Student: How does an antibody grip a surface that mixes aromatic rings, polar loops and charges of both signs? That is the problem posed by this DUF4440 domain-containing protein from the Chryseobacterium group.

Target: MGSIKLLDAYLQDNDEKIVDILQPDVSFGHSNGWIQSFEDFKKDFSSKKVTYREIQQTELSEIKKYKNTVSIRRKIKVSGTYKNQDFEMKLALLEIWIRKNAVWKLWSRQSVEIKP

Starting antibody Fv: VH: QITLKESGPTLVKPTQTLTLTCTFSGFSLSDPDLGASWIRQPPGKALEWLASIYALNTTYNNPSLKSRLTVTKDTSKNQVVLTMTNMDPVDTATYYCARLYVLSQFSSILDIWGQGTLVTVSS VL: DIQMTQSPSSLSTSVGDRVTITCRASQDIDDDLAWYQQKPGKAPKLLIYAATTLQSGVASRFSGSGSGTDFTFTISSLQPEDVATYFCQQDILNKYTFGQGTKLEIK

Folding the sequences together gives this model.
Amino acid sequence: MGSIKLLDAYLQDNDEKIVDILQPDVSFGHSNGWIQSFEDFKKDFSSKKVTYREIQQTELSEIKKYKNTVSIRRKIKVSGTYKNQDFEMKLALLEIWIRKNAVWKLWSRQSVEIKP
Amino acid sequence: QITLKESGPTLVKPTQTLTLTCTFSGFSLSDPDLGASWIRQPPGKALEWLASIYALNTTYNNPSLKSRLTVTKDTSKNQVVLTMTNMDPVDTATYYCARLYVLSQFSSILDIWGQGTLVTVSS
Amino acid sequence: DIQMTQSPSSLSTSVGDRVTITCRASQDIDDDLAWYQQKPGKAPKLLIYAATTLQSGVASRFSGSGSGTDFTFTISSLQPEDVATYFCQQDILNKYTFGQGTKLEIK
């Protein structure tokens, strides 16, 4: 739970500490079908190719635990820039978190755009 | 080896609905990196993007035409269908489908195009 | 919406000449720009994407440069088969806008 807030805060602040809560084999699936690798994410994030001005969690619909794994379904409203162009969208998220050495790290995220 | 082919009527009357089908060969529409776009070109004029559909069925329509356009996908037939309502003589154009290849979170390219089909809108 | 403006609208030059076509975006599109070749009666063919990346199977005499709002397409040495109309295209935020085209002819 605290790791979710930390993820969103690091995204909003463009904080490179975000890598400390990501698995080295994390992947981010996007609405257009693109599967963003850890290396792709680091490159886009550090270059500010994408920025996240505001992330607001609008719903937390499901939390399931199994051993060292947590599955979370939540919805967010997000705004930011992509290559200096403003965007705003609503996303439904599935996030898989795993715990190693008492640290929760994001292992996978799939986002789907919610159309108005 | 990879081909796209547009099919549908070549003559449409004003106010009618146009339905065009794009049939893909040599790759699968179930590939998460691939999708399809529809583009038109009025005679002697610039290309105009109409709509796109992605692997997860996310769609984007040209804002100037969005209420007139519907794009759907049938993966089992390897086809994408464009529906455009309330046709007008100004909609006379060559209609192309193109393969969409996803590059990033918000970017893609149109790497392979069909031969196009001329649709004339006339009484 | 982002508008793409090409210059010149037409160009007539000789075989072996260097050809330069420009494209200007109304807003910063970083490197999300592609160049297409369209021969009469044919579909467009992708030549360059991401402003500078040559598509597989495309001759090395074609090149692209620029970022932000100003982009350049170059043919280093014009060949007879390069007679065509050339279009730029932007693809930022899942939208596509095309330039009006440049018709290239040989004197």

Tutor: All structures and binding effects here are computed, not measured. Numbering is sequential along each chain. HC and LC mark the antibody's heavy and light chains; unlabelled residues outside a mutation belong to the target. Initially, HC Phe106 rests against Tyr82, Phe87 and Met89, heavy-chain loops surround Asn32, and LC aspartates face Lys83.

Student: Quick sanity check on HC Asp33Ser/Ala55Val/Leu103Asp: gain, loss, or wash?

Tutor: A large predicted loss. The original residues only graze Gly33, Asn32 and Trp34, respectively, and the variant cannot be placed reliably. A carboxylate near Trp34 may be costly to desolvate, but no contacts confirm that.

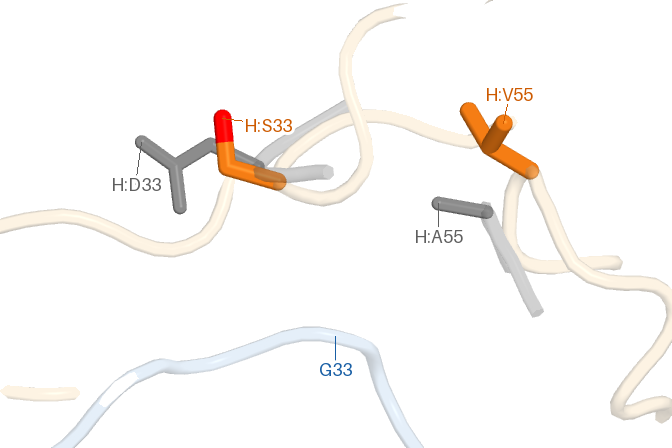
HC Asp33Ser/Ala55Val overlaid on the earlier pose near Gly33, with old side chains gray, new ones orange and target residues blue. The close-ups each come from a single predicted structure, whose polar contacts are dashed; the text counts only contacts that most of the models share.

Student: Does HC Leu56Ala/Thr59Asn/Val102Ile/Leu103Gln gain or lose affinity?

Tutor: Neither; predicted affinity is roughly conserved, so the start remains the working design. The smaller HC Ala56 loosens contact with Ser31 and Gly33, and HC Tyr60 loses its hydrogen bond to Glu113. HC Ile102 still covers Asn32 and Trp34, and new packing against Tyr82 may compensate.

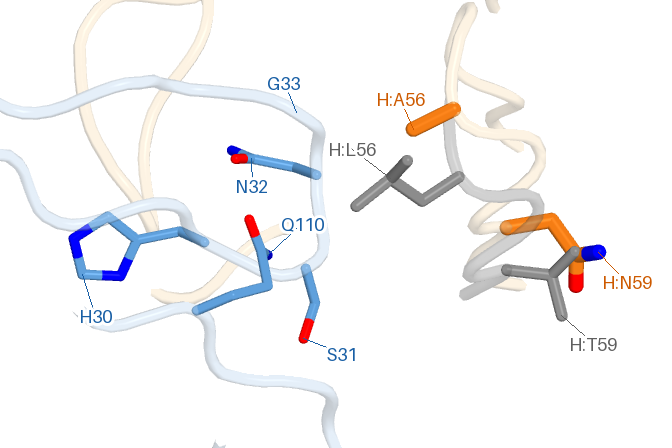
HC Leu56Ala/Thr59Asn near Ser31, Asn32 and Gly33.

Student: Is binding diminished in HC Leu56His/Thr59Lys/Tyr60Arg/Ser108Ala?

Tutor: Yes, sharply, in the prediction. HC Arg60 gains a salt bridge to Glu113, but HC His56 packs less than leucine, and HC Lys59 loses threonine's backbone hydrogen bond to Lys115. The two lysines may repel.

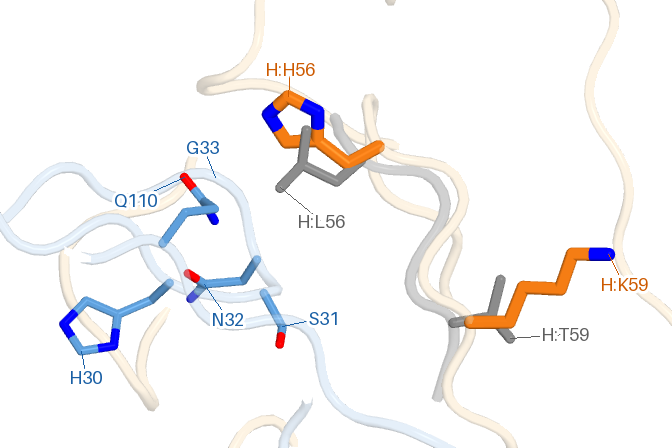
HC Leu56His/Thr59Lys near Ser31 and Gly33.

Student: HC Asp33Lys/Tyr60Arg with LC Asn94Glu: gain, loss, or wash?

Tutor: A predicted gain, and this becomes the working design. HC Arg60 turns a hydrogen bond with Glu113 into a salt bridge, while LC Glu94 packs against and hydrogen-bonds to Asn32, which asparagine only brushed. HC Lys33 stays peripheral. No single mutation can take the credit.

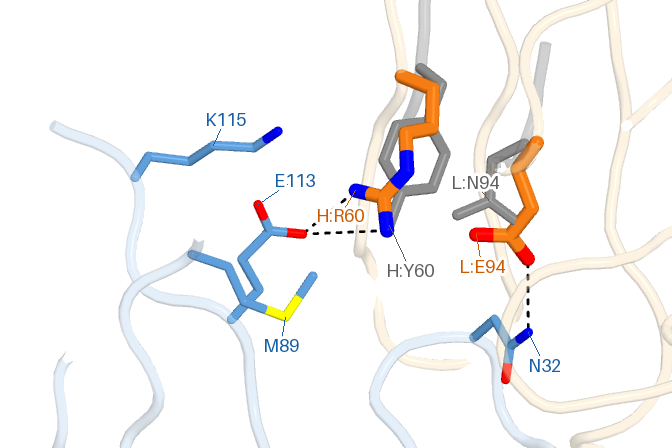
HC Tyr60Arg and LC Asn94Glu with Asn32 and Glu113.

Student: Does LC Ile92Leu gain or lose affinity against that design?

Tutor: Neither; modelled affinity holds, and isoleucine stays. Both isomers lie against Tyr82, Lys83 and Gln85, suggesting that either branching pattern fits.

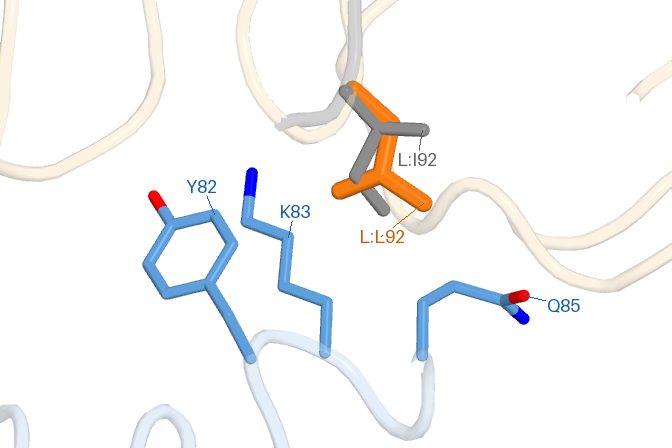
LC Ile92Leu beside Tyr82, Lys83 and Gln85.

Student: Is binding diminished by HC Lys33Arg/Leu56Lys with LC Asp31Ile/Ile92Pro?

Tutor: Yes, it is predicted to weaken. LC Ile31 cannot keep aspartate's salt bridge to Lys83, and LC Pro92 retains Gln85 but releases Tyr82 and Lys83. A looser hold on that loop is a plausible cause.

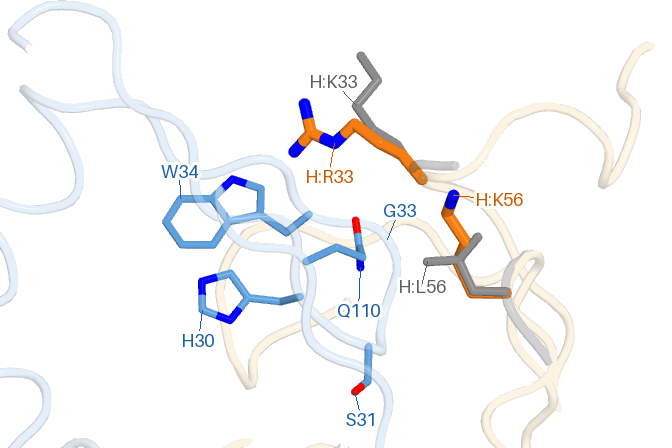
HC Lys33Arg/Leu56Lys near Gly33 and Trp34.

Student: Quick check on HC Thr59Glu/Leu103Ile/Gln105Arg with LC Glu94Tyr: gain, loss, or wash?

Tutor: A computed loss. LC Tyr94 still touches Asn32 but gives up the hydrogen bond, and HC Glu59 hardly reaches Lys115, losing the backbone bond. HC Arg105 preserves glutamine's contacts, so those missing bonds are likelier explanations.

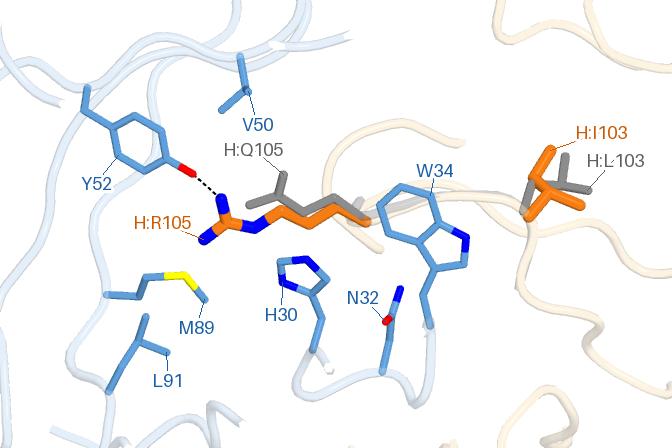
HC Leu103Ile/Gln105Arg with His30, Asn32, Trp34 and Tyr52.

Student: Does HC Arg60Glu gain or lose affinity?

Tutor: Neither; expected affinity is about the same, and arginine stays. Glutamate sits near the like-charged Glu113 but forms a salt bridge with Lys115 instead. Apparently either charge can find a partner here.

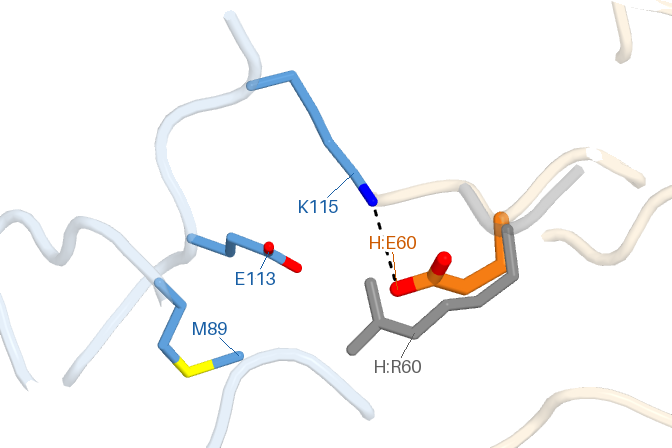
HC Arg60Glu with Glu113 and Lys115.

Student: Is binding diminished in HC Tyr54Leu/Thr58Gln/Ser104Thr with LC Leu93Ser?

Tutor: Yes, predicted binding falls steeply. HC Gln58 loses threonine's hydrogen bond to the Ser31 backbone, HC Thr104 no longer leans on Trp34, and the small, polar LC Ser93 abandons Tyr82 and Gln85. These losses may add up.

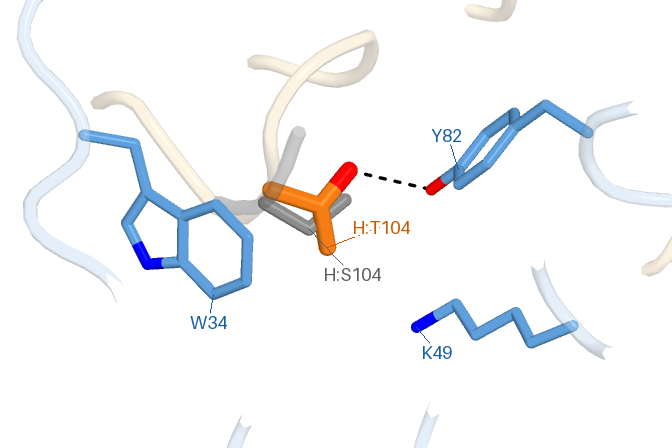
HC Ser104Thr with Trp34, Lys49 and Tyr82.

Student: HC Leu56Gln/Thr59Trp/Val102Phe/Phe106Ile: gain, loss, or wash?

Tutor: A large predicted loss, with no trustworthy bound arrangement to inspect. HC Phe102 might crowd Asn32 and Trp34, and HC Ile106 might cover the Tyr82, Phe87 and Met89 patch less well than a ring, but both are conjectures.

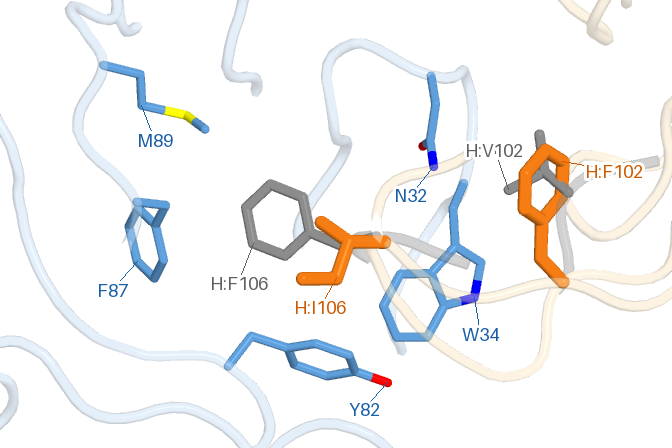
HC Val102Phe/Phe106Ile with Trp34, Tyr82, Phe87 and Met89.

Student: Does HC Gln105Pro with LC Asp91Ser/Glu94Arg/Tyr96Phe gain or lose affinity?

Tutor: It loses a great deal of predicted affinity. Proline lacks glutamine's side-chain amide, and the hydrogen bond to Tyr52 disappears. LC Arg94 leaves Asn32 for Glu113, while a bond to Lys115 and a salt bridge to Lys83 vanish elsewhere. The new charge pair seems insufficient compensation.

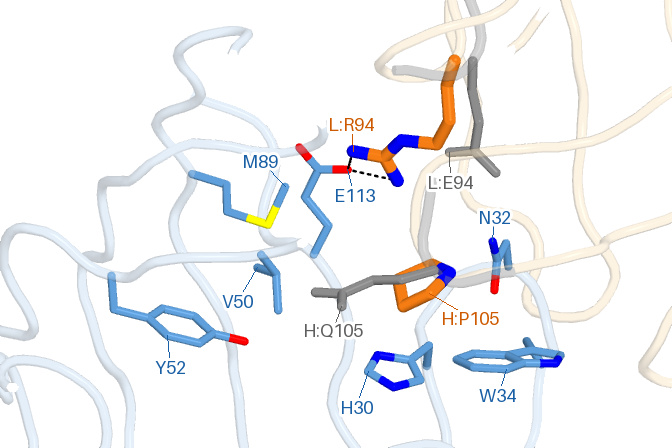
HC Gln105Pro and LC Glu94Arg with Asn32, Tyr52 and Glu113.

Student: Is binding diminished in HC Leu56Phe?

Tutor: No; predicted binding is enhanced, and the mutation joins the working design. Leucine rests on Gly33, whereas phenylalanine reaches Ser31, Gln110 and Val112. This lone mutation earns the credit, probably because its broad ring buries more surface.

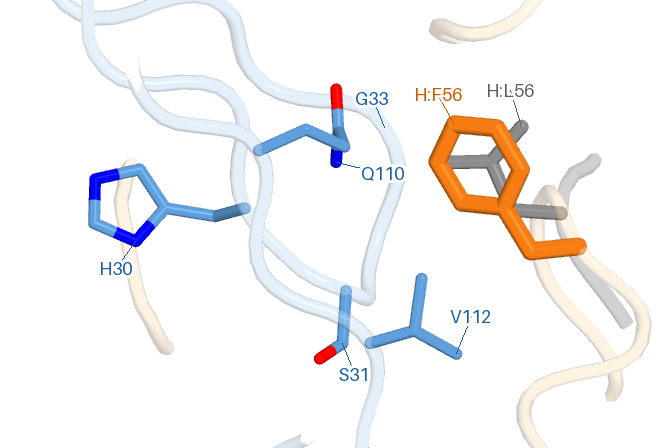
HC Leu56Phe with Ser31, Gly33, Gln110 and Val112.

Student: Quick check on HC Pro32Ala/Ala55Leu/Thr58Ser: gain, loss, or wash?

Tutor: A modelled loss. HC Leu55 adds contact with Gly33, but HC Ser58 loses the bond to the Ser31 backbone despite keeping a hydroxyl. Threonine's methyl group may help orient that hydroxyl, though removing proline could also loosen a neighbouring loop.

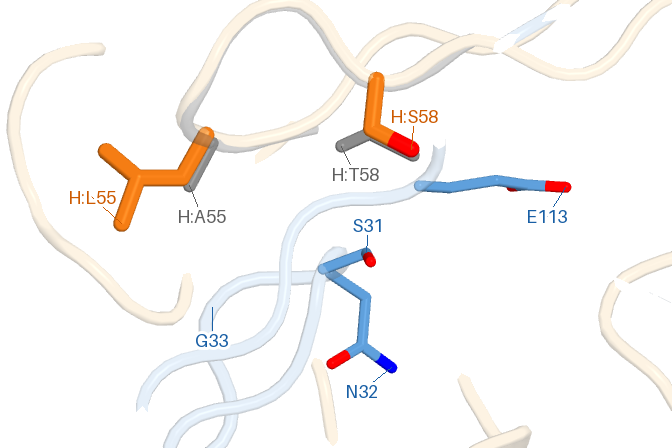
HC Ala55Leu/Thr58Ser near Ser31, Asn32 and Gly33.

Student: Does HC Phe56Leu/Arg60Gln with LC Asp32Ala/Leu93Tyr gain or lose affinity?

Tutor: It loses heavily in the prediction. The ring's contacts with Gln110 and Val112 go, along with salt bridges to Glu113 and Lys83. LC Tyr93 adds hydrogen bonds to the Gln85 and Asp86 backbone, apparently too little to offset that.

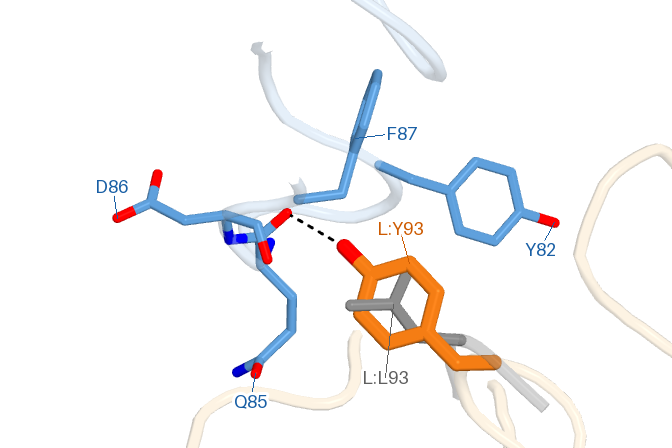
LC Leu93Tyr with Tyr82, Gln85, Asp86 and Phe87.

Student: Is binding diminished by HC Phe56Leu/Gln105Pro with LC Asp91Ser?

Tutor: Yes, computed binding is far weaker. HC Leu56 merely skims the surface where phenylalanine packs. HC Pro105 keeps glutamine's contacts, but HC Leu103 loses a backbone hydrogen bond to Trp34, perhaps because proline constrains the loop.

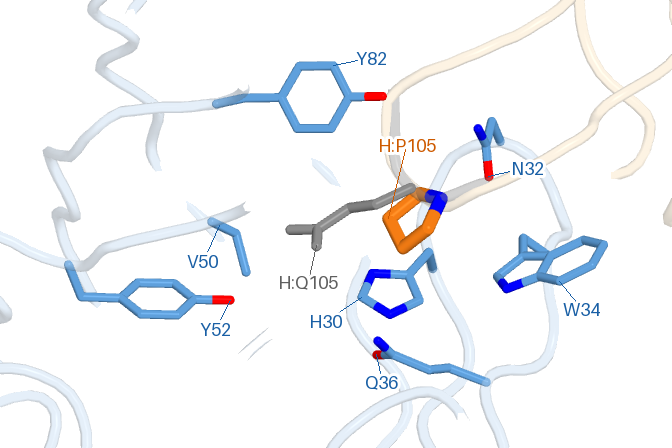
HC Gln105Pro with His30, Asn32 and Trp34.

Student: HC Asn57Asp/Thr59Glu/Leu110Met with LC Asp91Thr: gain, loss, or wash?

Tutor: A predicted gain, and all four carry forward. HC Glu59 trades a backbone bond for a salt bridge with Lys115; the other three make no lasting target contact. Elsewhere, LC Glu94 regains packing on Asn32, while heavy-chain hydrogen bonds to Tyr82 and Asn32 lapse. The bridge may help, but the same glutamate fails to form it in an earlier variant, so context seems to matter.

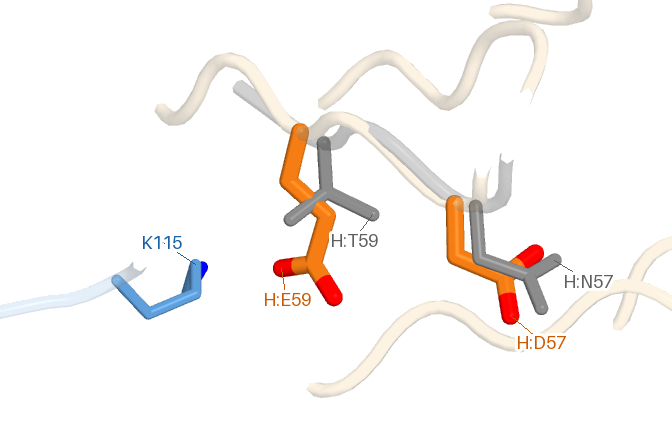
HC Asn57Asp/Thr59Glu with Lys115.

Student: Which design is best overall?

Tutor: That last variant, predicted to bind far better than the start. It carries HC Asp33Lys/Leu56Phe/Asn57Asp/Thr59Glu/Tyr60Arg/Leu110Met and LC Asp91Thr/Asn94Glu.

Final sequence: VH: QITLKESGPTLVKPTQTLTLTCTFSGFSLSDPKLGASWIRQPPGKALEWLASIYAFDTERNNPSLKSRLTVTKDTSKNQVVLTMTNMDPVDTATYYCARLYVLSQFSSIMDIWGQGTLVTVSS VL: DIQMTQSPSSLSTSVGDRVTITCRASQDIDDDLAWYQQKPGKAPKLLIYAATTLQSGVASRFSGSGSGTDFTFTISSLQPEDVATYFCQQTILEKYTFGQGTKLEIK

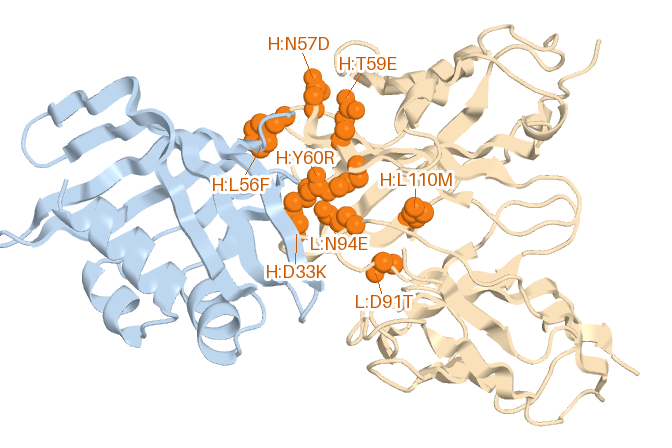
The final complex, target pale blue and binder pale orange, with side chains that differ from the start as orange spheres.

Student: So what does this target want from a binder?

Tutor: The predictions favor nonpolar packing bordered by matched polar groups. The clearest evidence supports an aromatic ring, HC Phe56, against Ser31, Gln110 and Val112. The favored designs also keep HC Phe106 on Tyr82, Phe87 and Met89, a branched aliphatic residue at HC 102 beside Trp34, and hydrophobic side chains at LC 92 and LC 93 along Tyr82.

Among polar contacts, they favor HC Thr58 at the Ser31 backbone, LC Glu94 at Asn32, and aspartates at LC 30 to 32 around Lys83. HC 60 accepts either charge, and HC Glu59 suits Lys115 when it can reach.

They argue against proline at HC 105, stripping the acids around Lys83, and shrinking HC Phe56 or LC Leu93. Apart from the preference at HC 56, those warnings rest on combined mutations and remain inferences.